Recognition of the toxin RelE by an antibody Fv

The target was RelE, the toxin of a toxin-antitoxin addiction module from Bacillota. Its site combined exposed strands, a hydrophobic patch on adjoining helices and a cluster of glutamates.

Target sequence: MAYKVFYDSRAVDDLAKIDNSSKRIILKTISRVAENPLSRAEGGYGWPLGNKSGRDLTNLLKIKMRGLGYRVVYQLKRTEESMEIIVIGVRADEEVYRLAYERILNNK

Starting Fv: VH: EVHLVESGGALVKPGGSLKLSCAASGFDLELATQSWVRQTPDKRLEWVATISNDEYRKYYPDSVKGQFTISRDNAKNTLYLQMSSLKSEDTAMYYCSIRISRYSGYWGQGTSVTVSS VL: DVLMTQTPLSLPVSLGDQASISCKSSQSKPKSKIYLAPEWYLQKPGQSPKLLVYKNSNRASGVPDRFSGSGSGTDFTLKISRVEAEDLGTYYCFQWLKPPLAFGGGTKLEIK

Predicted starting complex, target first:
């Protein structure tokens, strides 16, 4: 059974700013990752963020979408078999990691 | 603002068929999982169907498997429940339900189905 | 199947009372390595159910702090520290960890 997908409300806002064709590709990719959102080292599709710029992001993973330049950052919750989408954007890596850290600290 | 509005509930004879609709606004249904939940006259809540956000996975309890079909039209942002071979025990208020986040979810007002001779 | 058994069926109270509602599951660990953490819903008269508590003990958006969920294993409790008139209605516990998804039978909170 695929993992349940939840969205941070601000990630829903992120999607609202994206054109429909890109949005459809992003949503399809998220659904595919939800079939196995574990880390690459665990045989899944997720790329762990780890510590970045003095921020602890060890519970977060990203989805790479080559060609579109979008990044999707999610939190994996193994004990619930769910993944929570935290950030979706076309941003520099540092800004995406900063936003993900801020969103994790300021509710889910 | 997320709103869910069910429609299509009716009085039907046993053995009949009915298709319920749930029109959504303020949220794209393809972002999240949707479910149908019914409330029987004794006020019990029963889950009857779930559809995944990508539509590839549909789940039903054994009590309605083969009888009910959940579907969604993303262009109309509308969820459906096709019911066939209706029985008196299918009499209930039918709600559609969506979870966007783990701390907020939405239910419609319900649509009433009565199966009676 | 994971069954959810709720007691009492009816809970008469006076305004300002503390109320306590019990929900017991048939399994504590429906999937390997995953413990049950139920949700709680309130259905006020004439309304659809609304989420109060998710993941056993976390209040949903806008839910007052007089509501608290607790418990572990198979035994879970929703407490209301000071019942107010807007708290009246029927409470349901719910699990969606393992299909078939299951609600408790409901507890009607009502005035004595």
């Amino acid at each position: 059974m695929a993992y349940k997908v939840f969205y941070d409300s601000r990630a829903v806002d992120d999607l609202a700013k994206i054109d429909n064709s890109s949005k459809r590709i992003i949503l399809k990719t998220i659904s595919r990752v939800a079939e196995n959102p574990l880390s690459r080292a665990e045989g899944g599709y997720g790329w762990p963020l780890g510590n970045k710029s003095g921020r602890d992001l060890t519970n977060l993973l990203k989805i790479k979408m080559r060609g579109l330049g979008y990044r999707v950052v999610y939190q994996l919750k193994r004990t619930e078999e769910s993944m929570e989408i935290i950030v979706i954007g076309v941003r520099a890596d540092e800004e995406v990691y900063r936003l993900a850290y801020e969103r994790i600290l300021n509710n889910k | 603002e997320v709103h869910l509005v069910e429609s299509g509930g009716a009085l039907v004879k046993p053995g009949g068929s009915l298709k319920l609709s749930c029109a959504a606004s303020g949220f794209d249904l393809e972002l999240a999982t949707q479910s149908w939940v019914r409330q029987t006259p004794d006020k019990r809540l029963e889950w009857v169907a779930t559809i995944s956000n990508d539509e590839y996975r549909k789940y039903y309890p054994d009590s309605v498997k083969g009888q009910f079909t959940i579907s969604r039209d993303n262009a109309k942002n509308t969820l459906y429940l096709q019911m066939s071979s209706l029985k008196s025990e299918d009499t209930a208020m039918y709600y559609c339900s969506i979870r966007i986040s783990r701390y907020s979810g939405y239910w419609g007002q319900g649509t009433s189905v009565t199966v009676s001779s | 199947d994971v069954l959810m058994t709720q007691t009492p069926l009816s809970l008469p109270v006076s305004l300002g009372d503390q109320a306590s509602i019990s929900c017991k599951s048939s399994q504590s660990k429906p999937k390997s390595k995953i413990y049950l953490a139920p949700e709680w819903y309130l259905q006020k008269p004439g309304q659809s159910p609304k989420l109060l508590v998710y993941k056993n003990s976390n209040r949903a958006s806008g839910v007052p702090d007089r509501f608290s969920g607790s418990g572990s294993g198979t035994d879970f409790t929703l407490k209301i520290s000071r019942v107010e008139a807007e708290d009246l209605g029927t409470y349901y516990c719910f699990q969606w960890l393992k299909p078939p998804l299951a609600f408790g039978g409901g507890t009607k909170l009502e005035i004595k």

Antibody residues are marked VH or VL, and unmarked residues belong to RelE; numbering is sequential along each chain. Nothing was measured: the structures were computed, and every outcome was inferred from them. Each round was compared with the parent sequence, the best design up to that point.

Round 1. VH Asp28Ser/Arg57Asn replaced residues that formed salt bridges with Lys23 and Glu35, respectively; the arginine also touched Ala2. The pair was predicted to be harmless but brought no gain and was not kept. Neither replacement held a steady contact, suggesting that these bridges contributed little.

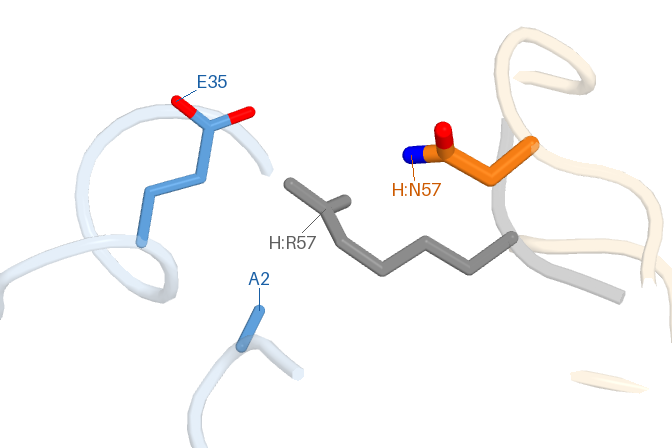
VH Arg57Asn near Ala2 and Glu35, with the old side chain gray, the new one orange and target residues blue. These views use one predicted model apiece and draw its polar contacts as dashes; the discussion ignores those that don't recur across predictions.

Round 2. VH Tyr59Met/Arg102Lys was combined with VL Pro99Asp. The tyrosine and proline had rested on Met1, while the arginine lay against Phe6 near Lys77, paired with Glu80 and Glu84, and hydrogen-bonded to Ser82. The set was predicted to be harmful and was dropped. No reliable binding pose emerged, and no single change could be blamed.

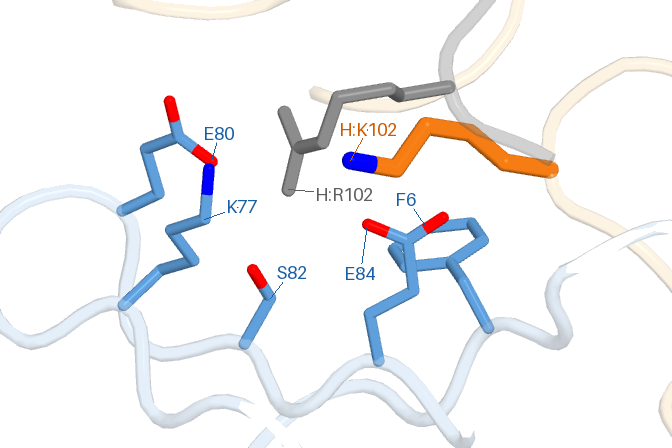
VH Arg102Lys with target Phe6, Lys77, Glu80, Ser82 and Glu84.

Round 3. VH Phe27Trp/Asp28Thr came with VL Leu97Asn. The aspartate had paired with Lys23, the leucine grazed Lys4, and the phenylalanine had no steady partner. Predicted to be harmful, the changes were discarded. The complex could not be modelled confidently, but round 1 suggested that losing the Lys23 bridge was not explanation enough.

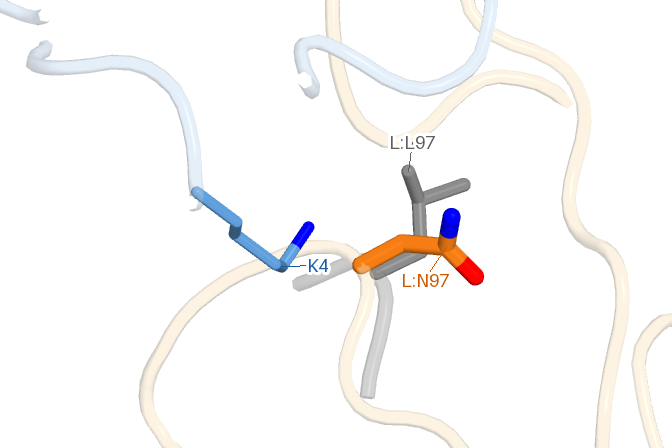
VL Leu97Asn beside target Lys4.

Round 4. VH Leu31Arg/Ser101Arg replaced a leucine that packed against Tyr7, Leu15 and Leu27, with a backbone hydrogen bond to Tyr7, and a serine that brushed Phe6 and Tyr7. The predicted effect was harmful, so the parent sequence stood. The pose became uncertain, perhaps because long, charged side chains suited this largely nonpolar surface poorly.

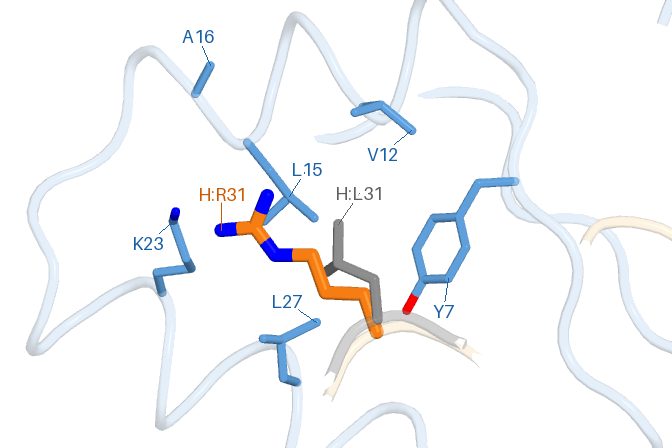
VH Leu31Arg overlaid on the parent pose, among target residues including Tyr7, Val12, Leu15 and Leu27.

Round 5. VH Leu31Ile/Asp54Gly was joined by VL Pro100Arg. The leucine had occupied the hydrophobic patch, the aspartate touched Ser31, and the proline made no steady contact. The combination was predicted to be helpful and became the parent sequence. VH Ile31 added Val12 to its packing but lacked the backbone hydrogen bond; the other new residues had no steady partners. The pose shifted, giving up contacts with Met1, Ala2 and Glu35, while VH Thr33 and VH Asn53 gained hydrogen bonds to Lys4, the asparagine also reaching the Val5 backbone. This reseating may have supplied the benefit, although no change was tested alone.

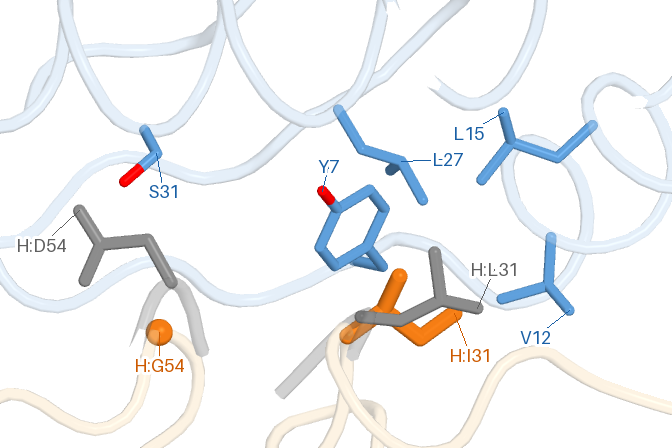
VH Leu31Ile/Asp54Gly with target Tyr7, Val12, Leu15, Leu27 and Ser31.

Round 6. VH Ile100Asp altered a residue whose backbone hydrogen-bonded to that of Tyr7. It was predicted to be severely harmful and was rejected. No dependable pose remained, plausibly because a carboxylate is costly to strip of water beside nonpolar groups.

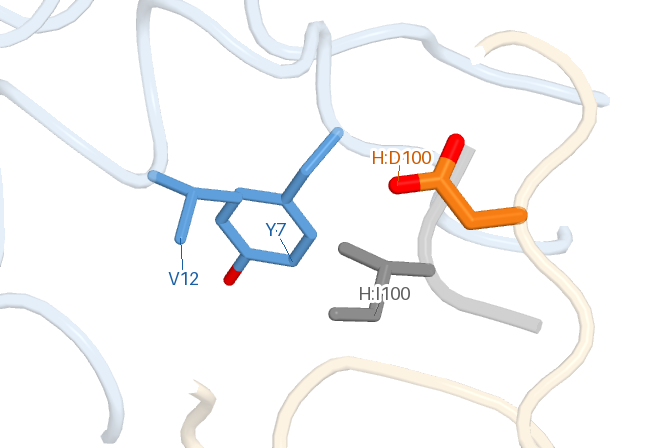
VH Ile100Asp overlaid on the parent pose, near target Tyr7 and Val12.

Round 7. VH Ser52Arg enlarged a residue that only grazed Lys4. The change, predicted to be very harmful, was not kept. The Fv could not be placed confidently; arginine may have crowded the interface and repelled the lysine.

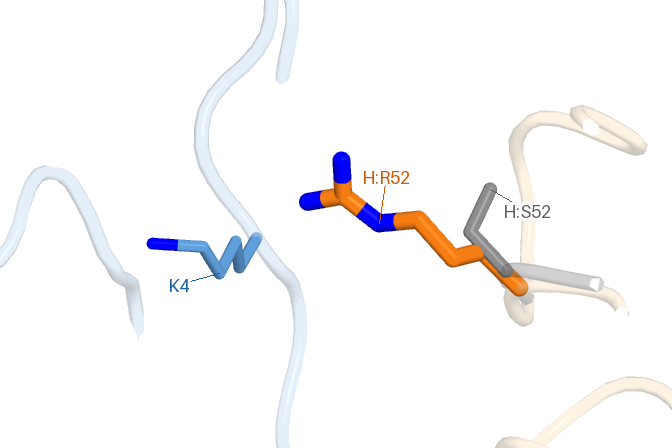
VH Ser52Arg beside target Lys4.

Round 8. VH Ile100Phe was paired with VL Asn58Lys. The isoleucine had made the backbone bond to Tyr7, and the asparagine had no steady contact. Together they were predicted to be helpful and were carried forward. The phenylalanine kept that bond and packed against Ser9 and Val12, while the lysine hydrogen-bonded to the Asn107 backbone. The ring's broader surface, the new polar contact or both could explain the gain.

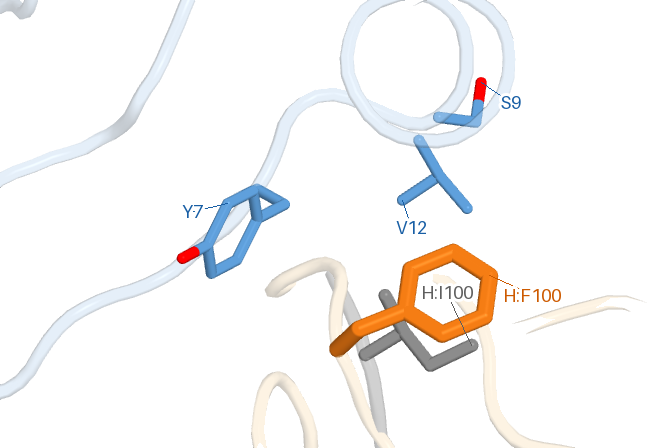
VH Ile100Phe with target Tyr7, Ser9 and Val12.

Round 9. VH Phe100Tyr/Arg102Gly/Tyr103Arg altered that phenylalanine, the arginine contacting Phe6, Glu80 and Ser82, and a tyrosine skimming Asn107 and Lys108. The predicted harm was large, and the parent sequence stayed. No pose was reliable. Lost arginine contacts, a looser loop or a buried hydroxyl were all possible causes.

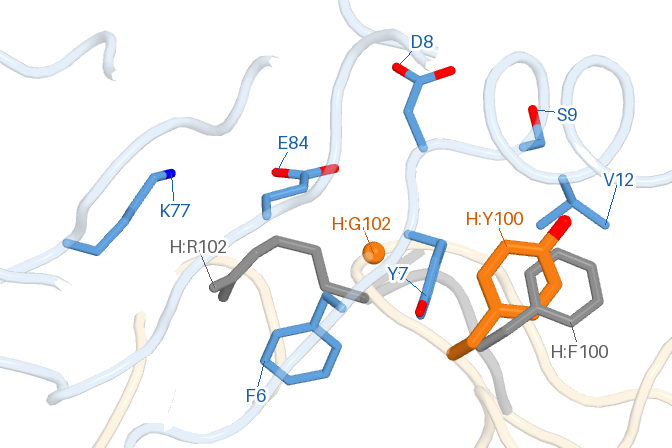
VH Phe100Tyr/Arg102Gly overlaid on the parent pose, near target residues including Phe6, Tyr7, Ser9, Val12 and Glu84.

Round 10. VH Ile31Met/Ser101Arg exchanged the isoleucine lying on Tyr7, Val12 and Leu27 and the serine brushing Phe6 and Tyr7. This was predicted to be strongly harmful and was discarded. The pose was unresolved, as in round 4. Both rounds included VH Ser101Arg, hinting at limited room there, but both also altered VH position 31.

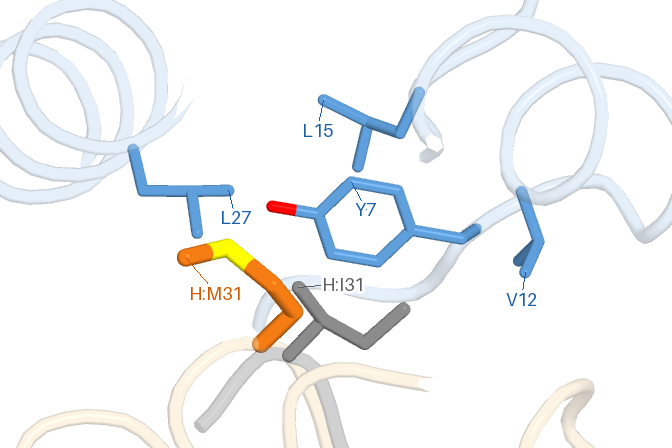
VH Ile31Met overlaid on the parent pose, with target Tyr7, Val12, Leu15 and Leu27.

Round 11. VH Leu29Ser shortened a residue with no steady target contact. It was predicted to be neutral, and the parent sequence was retained. The serine likewise found no partner.

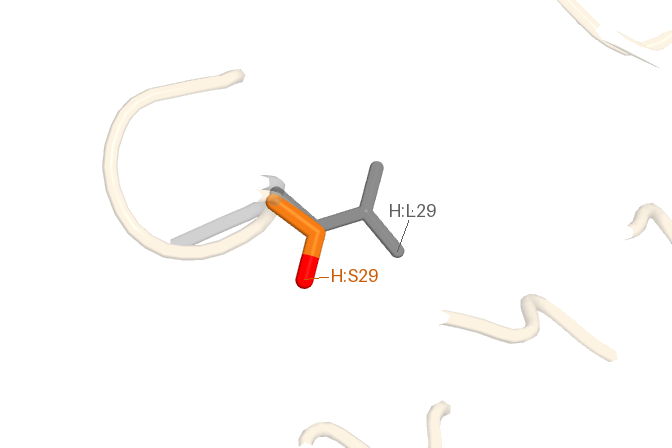
VH Leu29Ser, with no target residue close enough to draw.

Round 12. VL Lys98Ile replaced a lysine that had no lasting contact with RelE. Predicted to be helpful, it entered the parent sequence. The isoleucine packed against Phe6, probably extending the nonpolar cover that VL Trp96 already gave this ring.

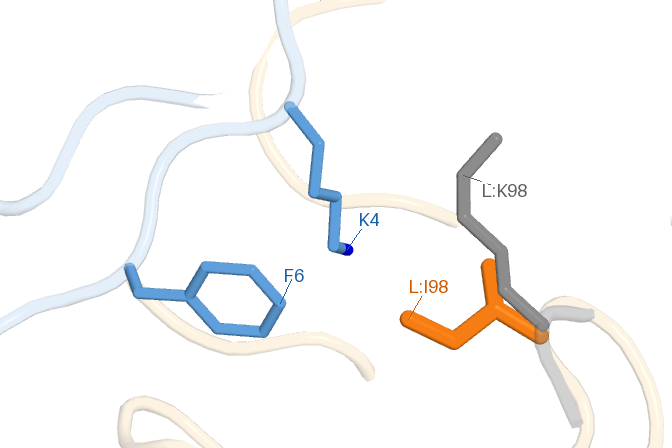
VL Lys98Ile with target Lys4 and Phe6.

Round 13. VH Arg102Lys accompanied VL Leu36Thr/Ile98Val. The arginine had paired with Glu80 and Glu84 and, like the isoleucine, touched Phe6; the leucine had no steady partner. The set was predicted to be harmless, though no better, and was not adopted. Lysine retained Phe6 and Glu80 but lost Glu84, and neither threonine nor valine held a contact. VL Lys33 stopped packing against Glu81, while VL Tyr35 gained a backbone hydrogen bond to Glu80 that may have offset the losses.

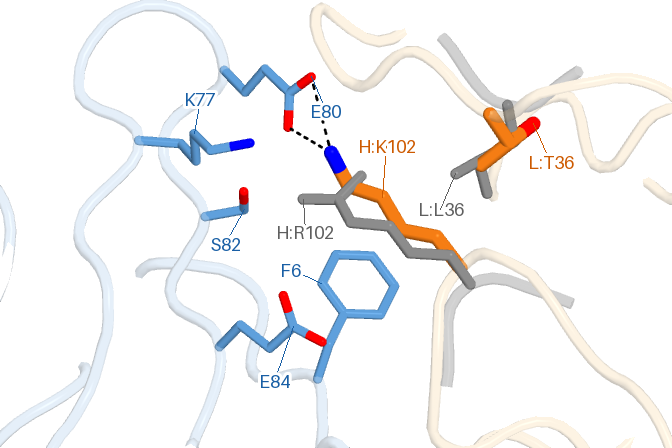
VH Arg102Lys and VL Leu36Thr with target Phe6, Lys77, Glu80, Ser82 and Glu84.

Round 14. VL Pro38Leu changed a proline without steady target contact. The prediction was of severe harm, and the proline stayed. No trustworthy pose was found. Contacts did not explain this, though the proline may have supported the loop's shape.

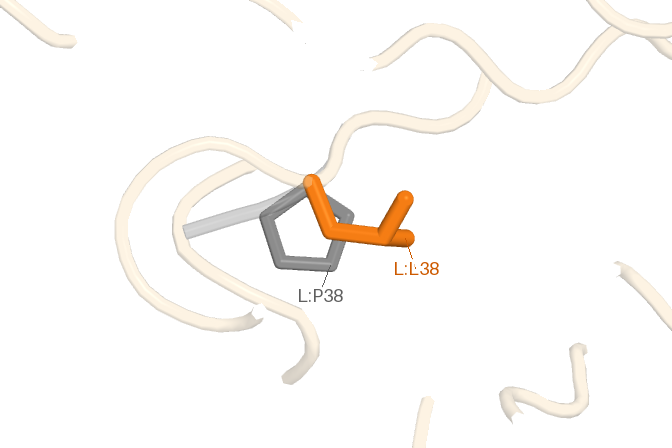
VL Pro38Leu overlaid on the parent pose, with no target residue close enough to draw.

Round 15. VH Asn53Trp/Arg102Gln was combined with VL Lys33Gly. The asparagine had hydrogen-bonded to Lys4 and Val5, the arginine engaged Phe6, Glu80 and Glu84, and the lysine touched Glu80 and paired with Glu81. The set was predicted to be highly harmful and was dropped. Its pose was uncertain, conceivably because strand hydrogen bonds and charge pairing were disrupted together.

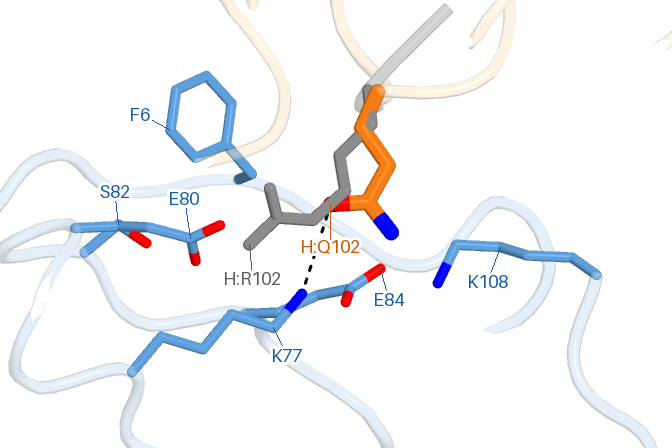
VH Arg102Gln with target Phe6, Lys77, Glu80, Ser82, Glu84 and Lys108.

Round 16. VH Lys58Thr removed a charge that had no steady partner on RelE. The change was predicted to make little difference and was not retained. Threonine made no lasting contact either, consistent with a position outside the interface.

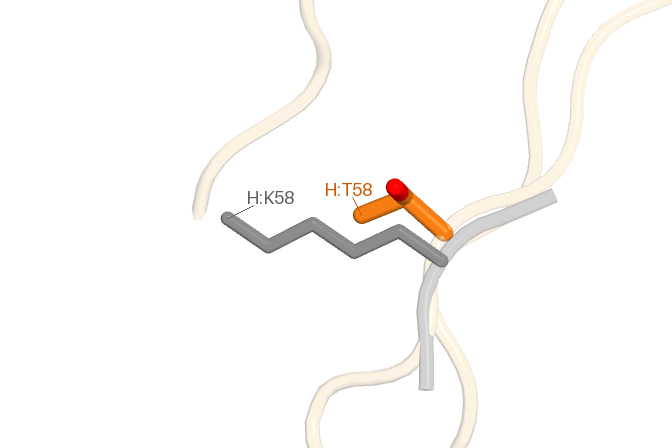
VH Lys58Thr, with no target residue near enough to show.

Round 17. VH Ile31Asp replaced the side chain packed against Tyr7, Val12 and Leu27. It was predicted to be very harmful and was rejected. No convincing pose survived, supporting the inference that this patch needed a nonpolar partner.

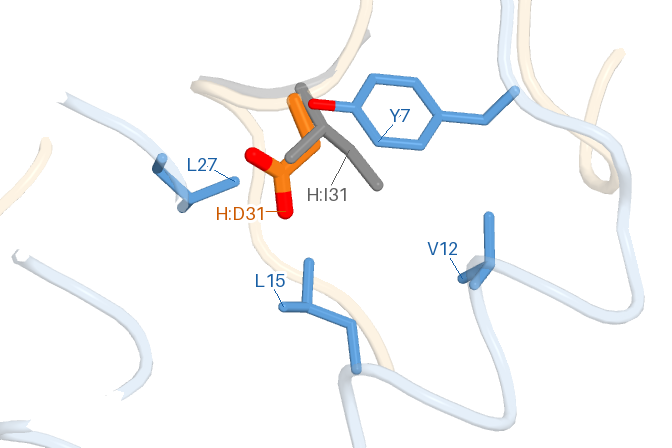
VH Ile31Asp overlaid on the parent pose, with target Tyr7, Val12, Leu15 and Leu27.

Round 18. VH Leu29Ser recurred, now in a parent sequence carrying VL Ile98; the leucine still had no steady contact. This time it was predicted to be helpful and was kept. Serine held no contact itself, but VL Leu36 now packed against Phe6 and VL Lys55 hydrogen-bonded to the Asn107 backbone. The effect appeared indirect, and the contacts left the difference from round 11 unexplained.

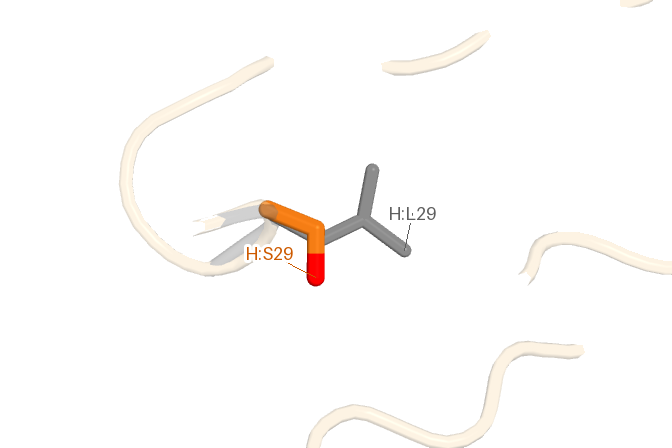
VH Leu29Ser, with no target residue within drawing distance.

The best design came from round 18 and was predicted to be far better than the start, with a confidently modelled interface. It carried VH Leu29Ser/Leu31Ile/Asp54Gly/Ile100Phe and VL Asn58Lys/Lys98Ile/Pro100Arg.

Final Fv: VH: EVHLVESGGALVKPGGSLKLSCAASGFDSEIATQSWVRQTPDKRLEWVATISNGEYRKYYPDSVKGQFTISRDNAKNTLYLQMSSLKSEDTAMYYCSIRFSRYSGYWGQGTSVTVSS VL: DVLMTQTPLSLPVSLGDQASISCKSSQSKPKSKIYLAPEWYLQKPGQSPKLLVYKNSKRASGVPDRFSGSGSGTDFTLKISRVEAEDLGTYYCFQWLIPRLAFGGGTKLEIK

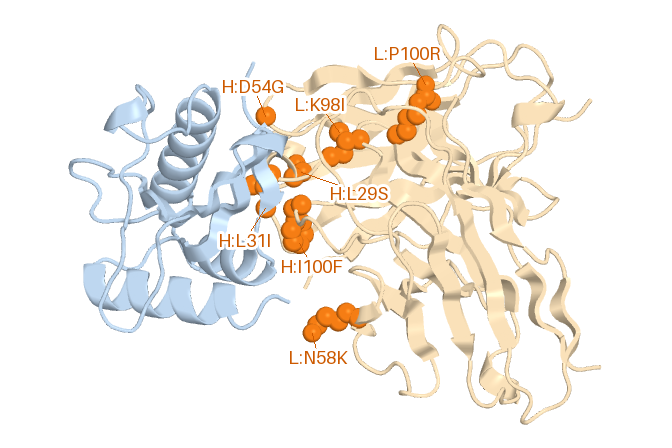
The whole final complex, with RelE pale blue, the Fv pale orange and side chains that differ from the start as orange spheres.

The predictions favored a binder with nonpolar cover for both Phe6 and Tyr7. Around Tyr7 and Val12, this meant a branched aliphatic residue at VH position 31 and a hydrophobic one at VH position 100, phenylalanine in the best design, with its backbone bonded to Tyr7. Around Phe6, it meant VL Ile34, VL Leu36, VL Trp96 and VL Ile98. The favored polar contacts were hydrogen bonds from VH Thr33 and VH Asn53 to the strand bearing Lys4, and positive charges at VH position 102 and VL position 33 facing Glu80 and Glu81. The salt bridges to Lys23 and Glu35 appeared dispensable in the starting design.

The predictions argued against aspartate at VH position 31 or 100, arginine at VH position 52 and leucine in place of VL Pro38. Arginine at VH position 101 and loss of the charge at VH position 102 were also suspect, although both were tried only alongside other changes.